# Substitutions in a minibinder against a phage tail protein

The target is a phage tail protein from Pseudomonadota, possibly a single domain of it: MDNEKRITLDDVTYVMTPANAATAWAALKKAGRLLNGVELSQDHKAGTSRAIGAILSNLGDPAVTDIENLVFGHINVAPAVGNPFRLQDKLNEHFNAHRGHMMPLLMQGASYQFGDFFAGGMAALGQLFPNLTQLVTPPTP

The starting design is a 79-residue minibinder: VKEAERTVRKLAYAILIANLIFNGFSHLAAMAKHTDPEKYKRAMKVVDFLRDVLDELNRMYRKAQRELRRLEREAARNS

Computed backbone of the complex, before any changes:
């Protein structure tokens, strides 16, 4: 993982730095619990509906808040004019002026903070997302 | 309005998490594509499943956003 990642949205540049690895791993494991009870189905439409229902019923505010805090807590903002600042110091003020930036930053920030954990392949995915990893594992008698 | 805002937020977070996991299994599939064809096939089943989930979540999210905007306009008129 790079020591920093720069993302420019409109005329604002966001500089992301690595979070503590143990903290990031714990947040990702919490997120993996949202998939408890999800199963593949031969009927894709029914299986998709059941999976979405399971995800939404498992969705807890603390798990999502941990990911938001992890991502936003490691972003510095370089505006087009003015001095750089830490995103969390001005979080509400900044996103009130740039509402369209919030979701792209979360998506790209999560990719940056968590992407290297997936290099561990089946071992990593088995710890993070055990239910889905079982679907990749050959059935055992 | 409060309930509609909660629905939009829940869908946004479901999309965030589903996309993260989709990326994880997409990476697994890419690693296996030329080295382990059976693992690739099984990983792609998960990837394709998560793609369907993400497509439906995004449809639900856009619909929920339109409904929230409609309810906000009604609430502003009645206040």
């Amino acid at each position: 993982m790079d020591n920093e990642k720069r993302i420019t949205l409109d005329d604002v540049t966001y500089v992301m730095t690595p979070a503590n690895a143990a903290t990031a791993w714990a947040a990702l494991k919490k997120a993996g619990r949202l998939l408890n009870g999800v199963e593949l189905s031969q009927d894709h439409k029914a299986g998709t509906s059941r999976a979405i229902g399971a995800i939404l019923s498992n969705l807890g505010d603390p798990a999502v808040t941990d990911i938001e805090n992890l991502v936003f807590g490691h972003i510095n903002v370089a505006p087009a004019v003015g001095n750089p600042f830490r995103l969390q110091d001005k979080l509400n003020e900044h996103f009130n002026a740039h509402r369209g930036h919030m979701m792209p930053l979360l998506m790209q920030g999560a990719s940056y903070q968590f992407g290297d954990f997936f290099a561990g392949g089946m071992a990593a995915l088995g710890q993070l997302f055990p239910n889905l990893t079982q679907l990749v594992t050959p059935p055992t008698p | 309005v409060k309930e509609a805002e909660r629905t939009v937020r829940k869908l946004a977070y479901a999309i965030l998490i589903a996309n993260l996991i989709f990326n994880g299994f997409s990476h697994l599939a890419a690693m296996a594509k030329h080295t382990d064809p059976e693992k690739y096939k099984r990983a792609m089943k998960v990837v394709d499943f998560l793609r369907d989930v993400l497509d439906e979540l995004n449809r639900m999210y856009r619909k929920a956003q339109r409904e929230l905007r409609r309810l906000e306009r009604e609430a502003a008129r009645n206040s």

The site is a largely helical, hydrophobic surface. The binder's first helix runs from target L59 and M103 past L35 and F129 to F118, while its second helix lies along target V136, L40 and I52. All structures and outcomes here are computed predictions, with no experimental check.

Each step is compared with the current lead, the best design so far, and only favorable steps are carried forward.

## Step 1: N19L and F49M

Q: How does the starting design fare with N19L in the first helix and F49M in the second?

A: The pair is computed to be unfavorable. Binder position 19 touches target M107 either way. At position 49, methionine keeps target L40 but trades V38 and A51 for S41 and G47. The aromatic ring may suit that nonpolar patch better, but contacts also shift elsewhere, and neither substitution is tested alone.

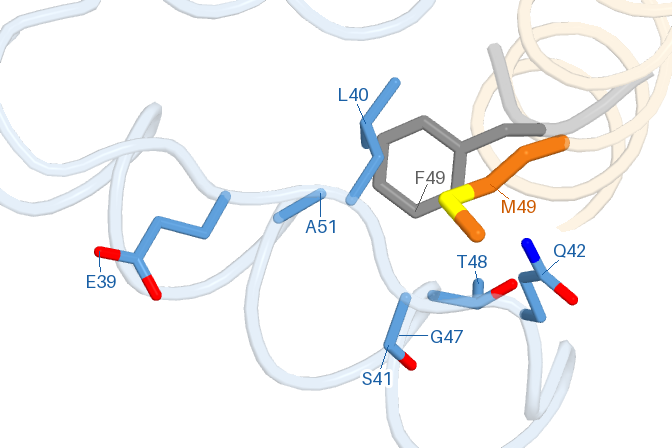
Binder F49M near target L40, S41, G47 and A51, with the old side chain gray, the new one orange and target residues blue. Dashes in these pictures mark polar contacts in a single prediction; only those that persist from model to model count as bonds in the text.

## Step 2: K45W

Q: What does K45W do in the binder's second helix?

A: Its computed effect is neutral. Lysine only grazes target L40, whereas tryptophan lies against target S41, Q42, H44 and L135 and hydrogen-bonds to H44. Binder F49 loses target V38, which may offset the gain. Added contact alone does not ensure a better design.

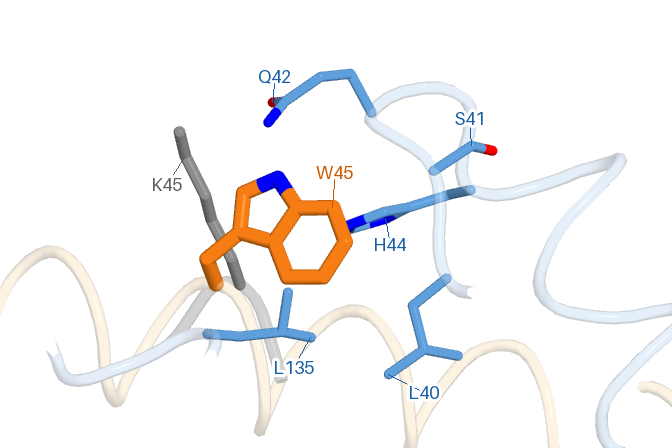
Binder K45W with target L40, S41, Q42, H44 and L135.

## Step 3: R42I

Q: What happens when R42I removes a charge from the second helix?

A: The prediction is essentially unchanged. Arginine touches target V136 and P138 and donates a hydrogen bond to the V136 backbone. Isoleucine keeps only the packing against V136, suggesting that the hydrogen bond contributes little.

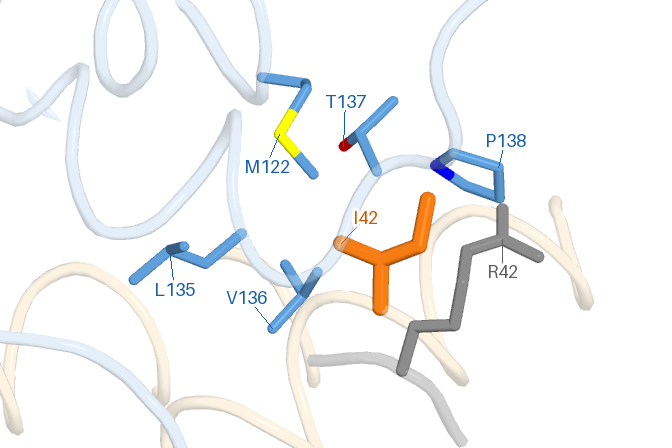
Binder R42I with target L135, V136, T137 and P138.

## Step 4: A12G

Q: A12G removes a methyl group from the first helix. What is the result?

A: It is computed to be favorable and joins the current lead. Alanine rests against target M103, which glycine hardly reaches, and binder I15 now meets target M107. Glycine usually costs helix stability, but here the extra room may let the helix settle better against the target.

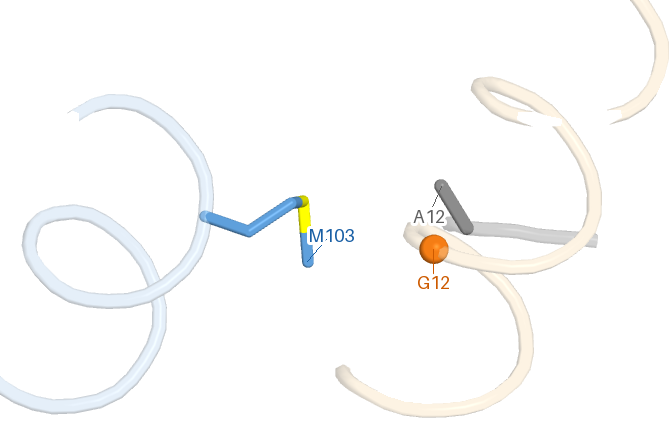
Binder A12G beside target M103.

## Step 5: R42K

Q: How does R42K, which preserves the positive charge, compare with the current lead?

A: The substitution is computed to be neutral. Lysine stays against target V136 but loses the backbone hydrogen bond and the contact with target P138. As with isoleucine, the result suggests that arginine's extra interactions are dispensable.

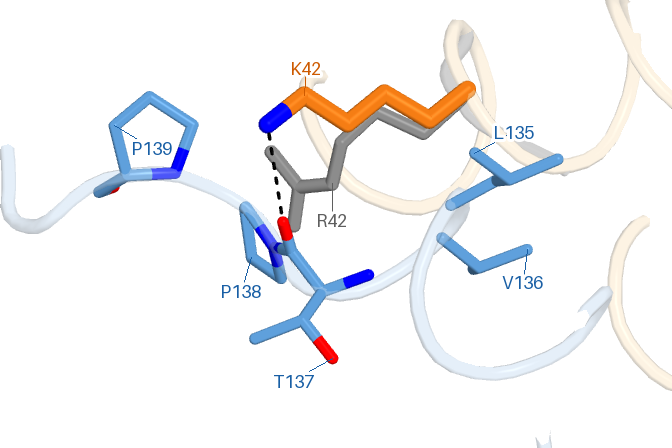
Binder R42K with target V136, T137, P138 and P139.

## Step 6: L57N

Q: What follows when L57N puts a polar side chain in the second helix?

A: The computed outcome is about the same. Asparagine touches target I52, as leucine does, while binder A14 and I17 pick up target L56 and I55, respectively. Position 57 appears not to require a hydrophobic side chain, despite its nonpolar neighbor.

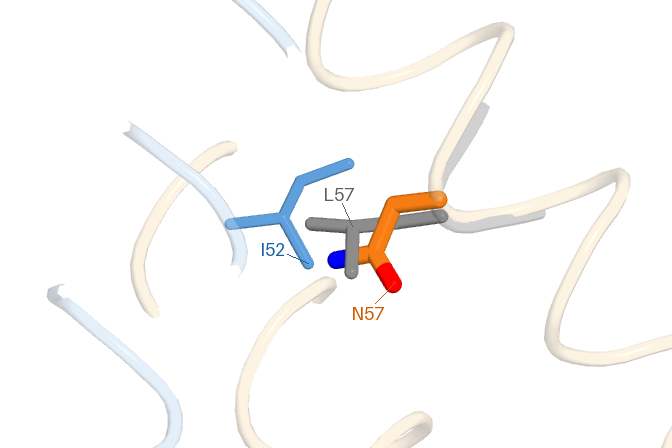
Binder L57N beside target I52.

## Step 7: E5Q and H27L

Q: What is the effect of E5Q and H27L, far apart on the first helix?

A: Together they are computed to be neutral. Binder E5 only brushes target R99, and glutamine finds no lasting partner. Leucine at position 27 keeps histidine's contact with target F118 but loses A119. Either side chain can plausibly cover the aromatic ring.

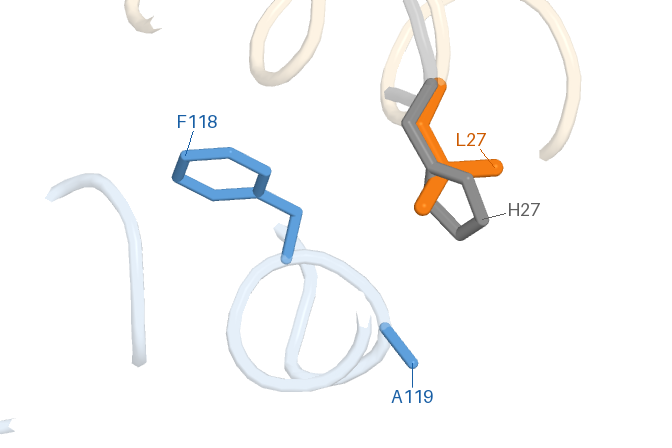
Binder H27L with target F118 and A119.

## Step 8: I17V and I21E

Q: How does the design respond to I17V and I21E in the middle of the first helix?

A: This step is computed to be strongly unfavorable. In the current lead, binder I17 touches target L34, and binder I21 sits against target L35 and F129. The variant cannot be placed reliably, so its contacts are unknown. Burying glutamate's charge among nonpolar residues is a likely cause, although the shorter valine may contribute.

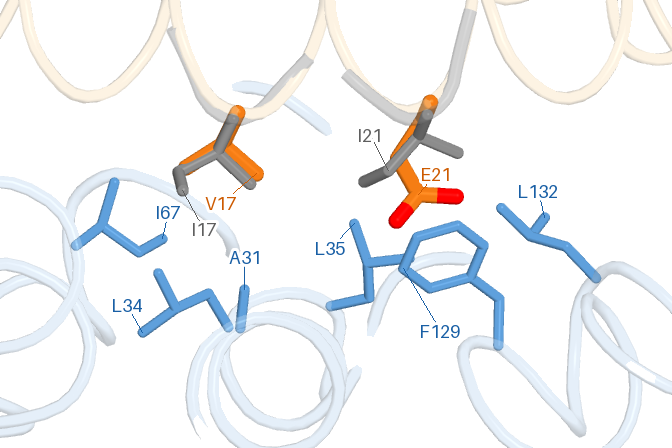
Binder I21E and I17V, laid onto the earlier design's pose, with target L34, L35, F129 and L132.

## Step 9: A14I

Q: A14I enlarges a side chain on the first helix. How does it fare?

A: It is computed to be unfavorable by a wide margin. Alanine lightly touches target I55, L56 and L59. Isoleucine presses against I55 and L59, but binder L11, Y13 and I15 lose target L56, L59 and M107, respectively. The branched side chain probably props this part of the helix away from the target.

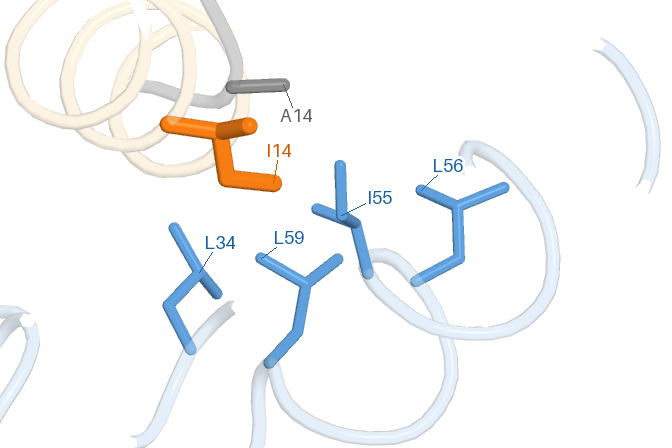
Binder A14I with target L34, I55, L56 and L59.

## Step 10: K10D and A32L

Q: What comes of combining K10D and A32L in the first helix?

A: The combination is computed to be favorable, and both enter the current lead. Aspartate keeps lysine's contact with target L59. Leucine reaches target M122 from a position where alanine has no steady partner. The added hydrophobic contact or the charge reversal could be responsible, and this step cannot separate them.

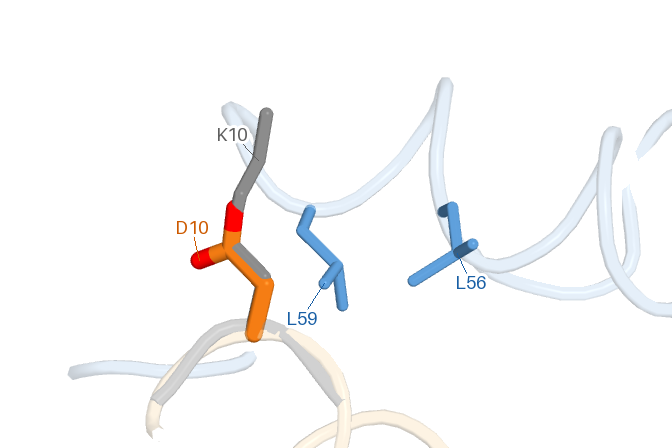
Binder K10D with target L56 and L59.

## Step 11: I21P

Q: What happens when I21P places a proline within the first helix?

A: The change is computed to be strongly favorable and is carried forward. Proline retains target L35 and F129 and adds L132. Binder I17 gains target L35 and I55, and binder Y13 gains target L106, although some contacts lapse, including that of binder L32 with target M122. Proline often bends a helix, and here its compact ring and backbone constraint may improve the fit of the surrounding turns.

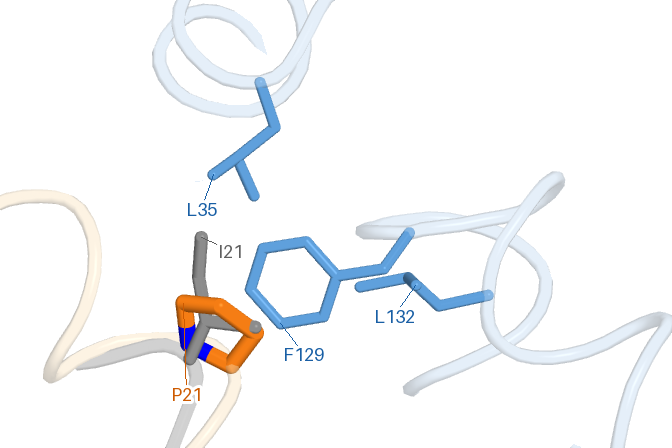
Binder I21P with target L35, F129 and L132.

## Step 12: F25K and K45E

Q: How do F25K in the first helix and K45E in the second affect the design?

A: They are computed to be unfavorable. Binder F25 nestles among target L125, F129, L132, T133 and V136. Lysine keeps only L132, hydrogen-bonding to its backbone, and binder L28 loses target G121, L125 and V136. Position 45 goes from grazing target L40 to touching L135. Losing the ring from its hydrophobic pocket is the likelier cause, though neither substitution is isolated.

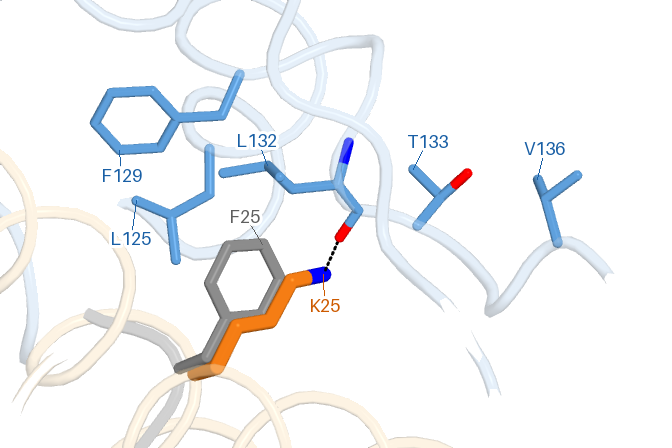
Binder F25K with target L125, F129, L132, T133 and V136.

## Step 13: P21L

Q: What does P21L do to the current lead?

A: Leucine is computed to be unfavorable here. It touches target L35, F129 and L132 just as proline does, but binder I17 loses target L35 and I55, and binder L20 loses target L28. This suggests that proline's advantage lies partly in how it positions its neighbors.

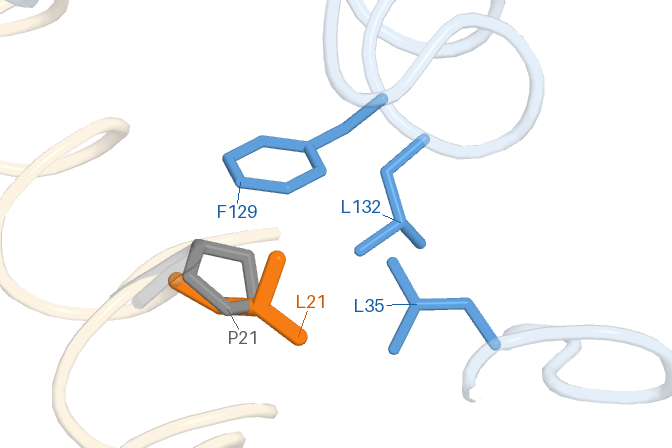
Binder P21L with target L35, F129 and L132.

## Step 14: L20I

Q: L20I moves a side-chain branch in the first helix. What is the outcome?

A: The swap is computed to be neutral. Isoleucine keeps target F114 and exchanges target L28 for F129, while binder P21 loses target L132. This hydrophobic patch seems to accept either shape.

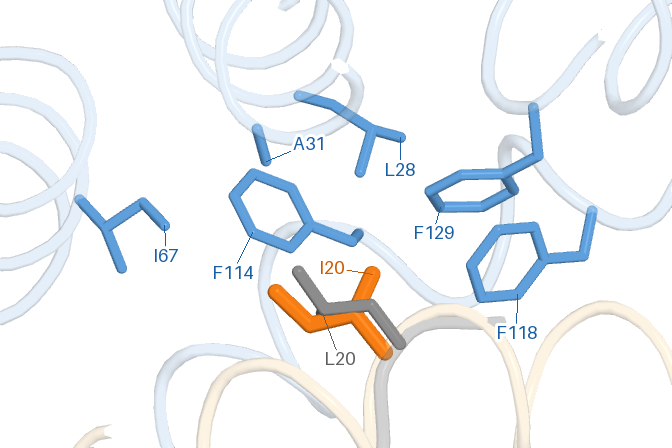
Binder L20I with target L28, F114, F118 and F129.

## Step 15: E5W and H27V

Q: How does the binder fare with E5W and H27V?

A: The computed result hardly moves. Binder E5 forms a salt bridge with target R99 in the current lead, whereas tryptophan only skims target R99 and M102. Valine preserves histidine's contact with target F118. Neither the salt bridge nor the histidine looks essential, although new contacts from binder L16 to target I67 and A110 may compensate.

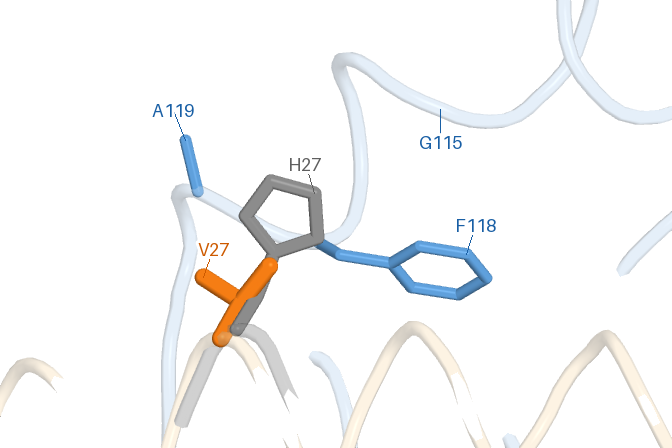
Binder H27V with target G115, F118 and A119.

## Step 16: K39R

Q: What does K39R change in the second helix?

A: Its effect is computed to be neutral. Both long, positive side chains touch target V136. Binder R42 loses its hydrogen bond to that residue's backbone, again at no evident cost.

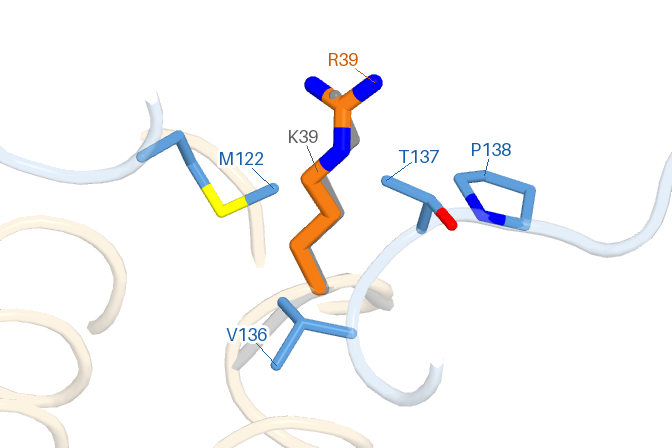
Binder K39R with target M122, V136, T137 and P138.

## Step 17: A43S and E56D

Q: What results from A43S and E56D, both in the second helix?

A: The variant is computed to be about level with the current lead. Serine touches target V136 as alanine does. Glutamate at position 56 lies along target T48 and I52, while the shorter aspartate hydrogen-bonds to T48. The polar bond may roughly make up for the lost packing.

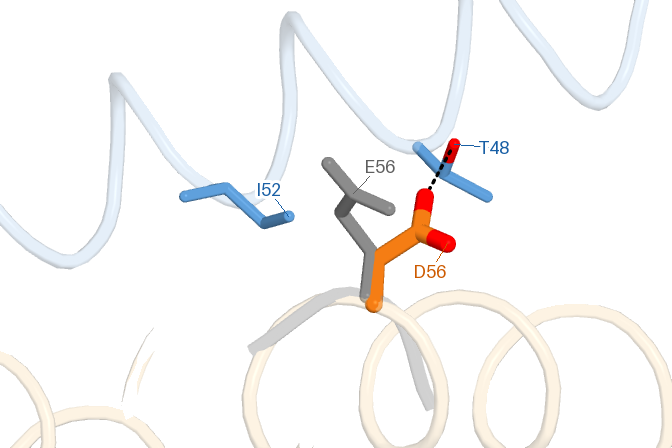
Binder E56D with target T48 and I52.

## Step 18: R42K

Q: How does R42K fare now that the binder also carries K10D, A32L and I21P?

A: Once more it is computed to be neutral. Lysine keeps the contact with target V136 without the backbone hydrogen bond. Binder L20 gains target F129, and binder L28 loses target V136. The tolerance at position 42 thus holds in this background too.

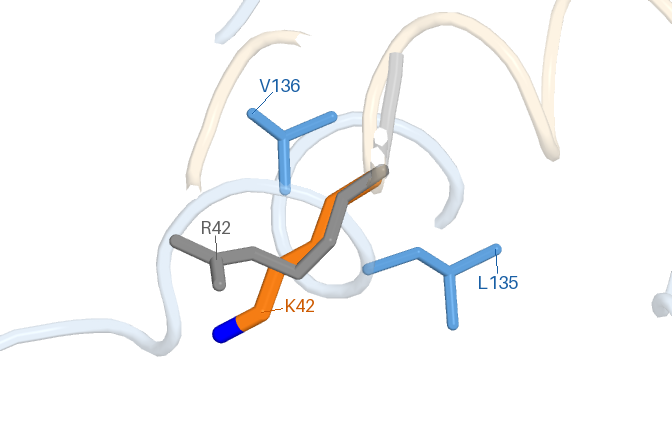
Binder R42K with target L135 and V136.

## Step 19: P21A

Q: What happens when P21A puts alanine in the middle of the first helix?

A: The substitution is computed to be strongly unfavorable. Alanine keeps target F129 but loses L35 and L132, and binder I17 loses target I55. It probably supplies neither proline's geometry nor enough nonpolar surface, which would explain a larger penalty than leucine's.

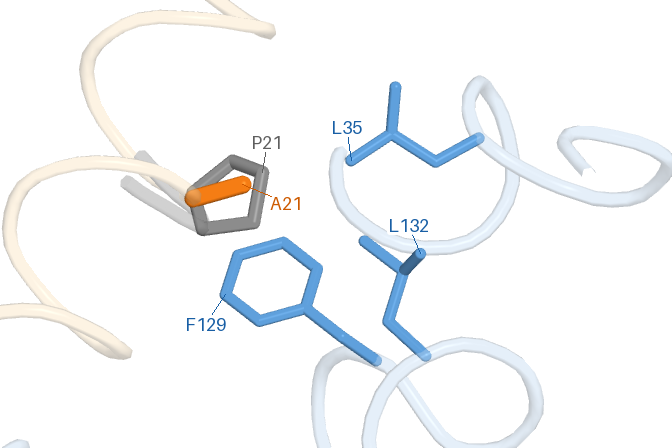
Binder P21A with target L35, F129 and L132.

## What this target wants from a binder

The best design overall carries K10D, A12G, I21P and A32L, and is computed to be far more favorable than the start: VKEAERTVRDLGYAILIANLPFNGFSHLAAMLKHTDPEKYKRAMKVVDFLRDVLDELNRMYRKAQRELRRLEREAARNS

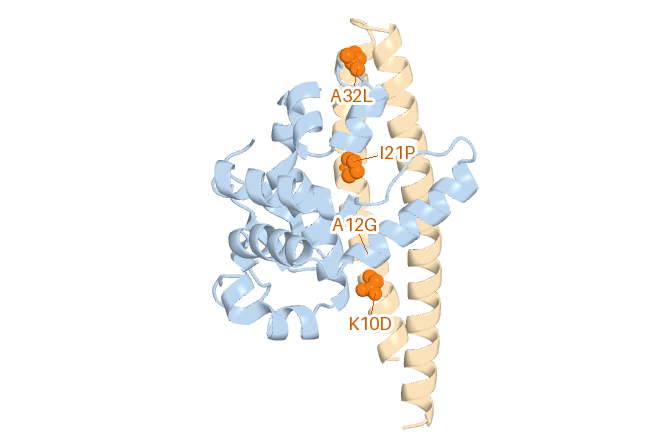
The final complex, with the target pale blue, the binder pale orange and side chains that differ from the start as orange spheres.

The predictions favor a hydrophobic face on the first helix. Binder I17, L20, P21, F25 and L28 cover a surface that includes target L34, L35, F114, L125, F129 and L132. Proline is the best residue tried at binder position 21, and position 20 accepts leucine or isoleucine. Small side chains are preferred at positions 12 and 14, flanking binder Y13 and its hydrogen bond to target E68. Binder D10 and L32 are supported only as a pair.

On the second helix, binder F49 covers target V38, L40 and A51. Keeping aromatic rings at binder positions 25 and 49 looks advisable, though the evidence for each comes from paired substitutions. Binder positions 5, 27, 39, 42, 43, 56 and 57 tolerate the alternatives tried. The predictions argue against branched bulk at position 14, against replacing proline 21 and, more tentatively, against placing a charge at position 21 or 25.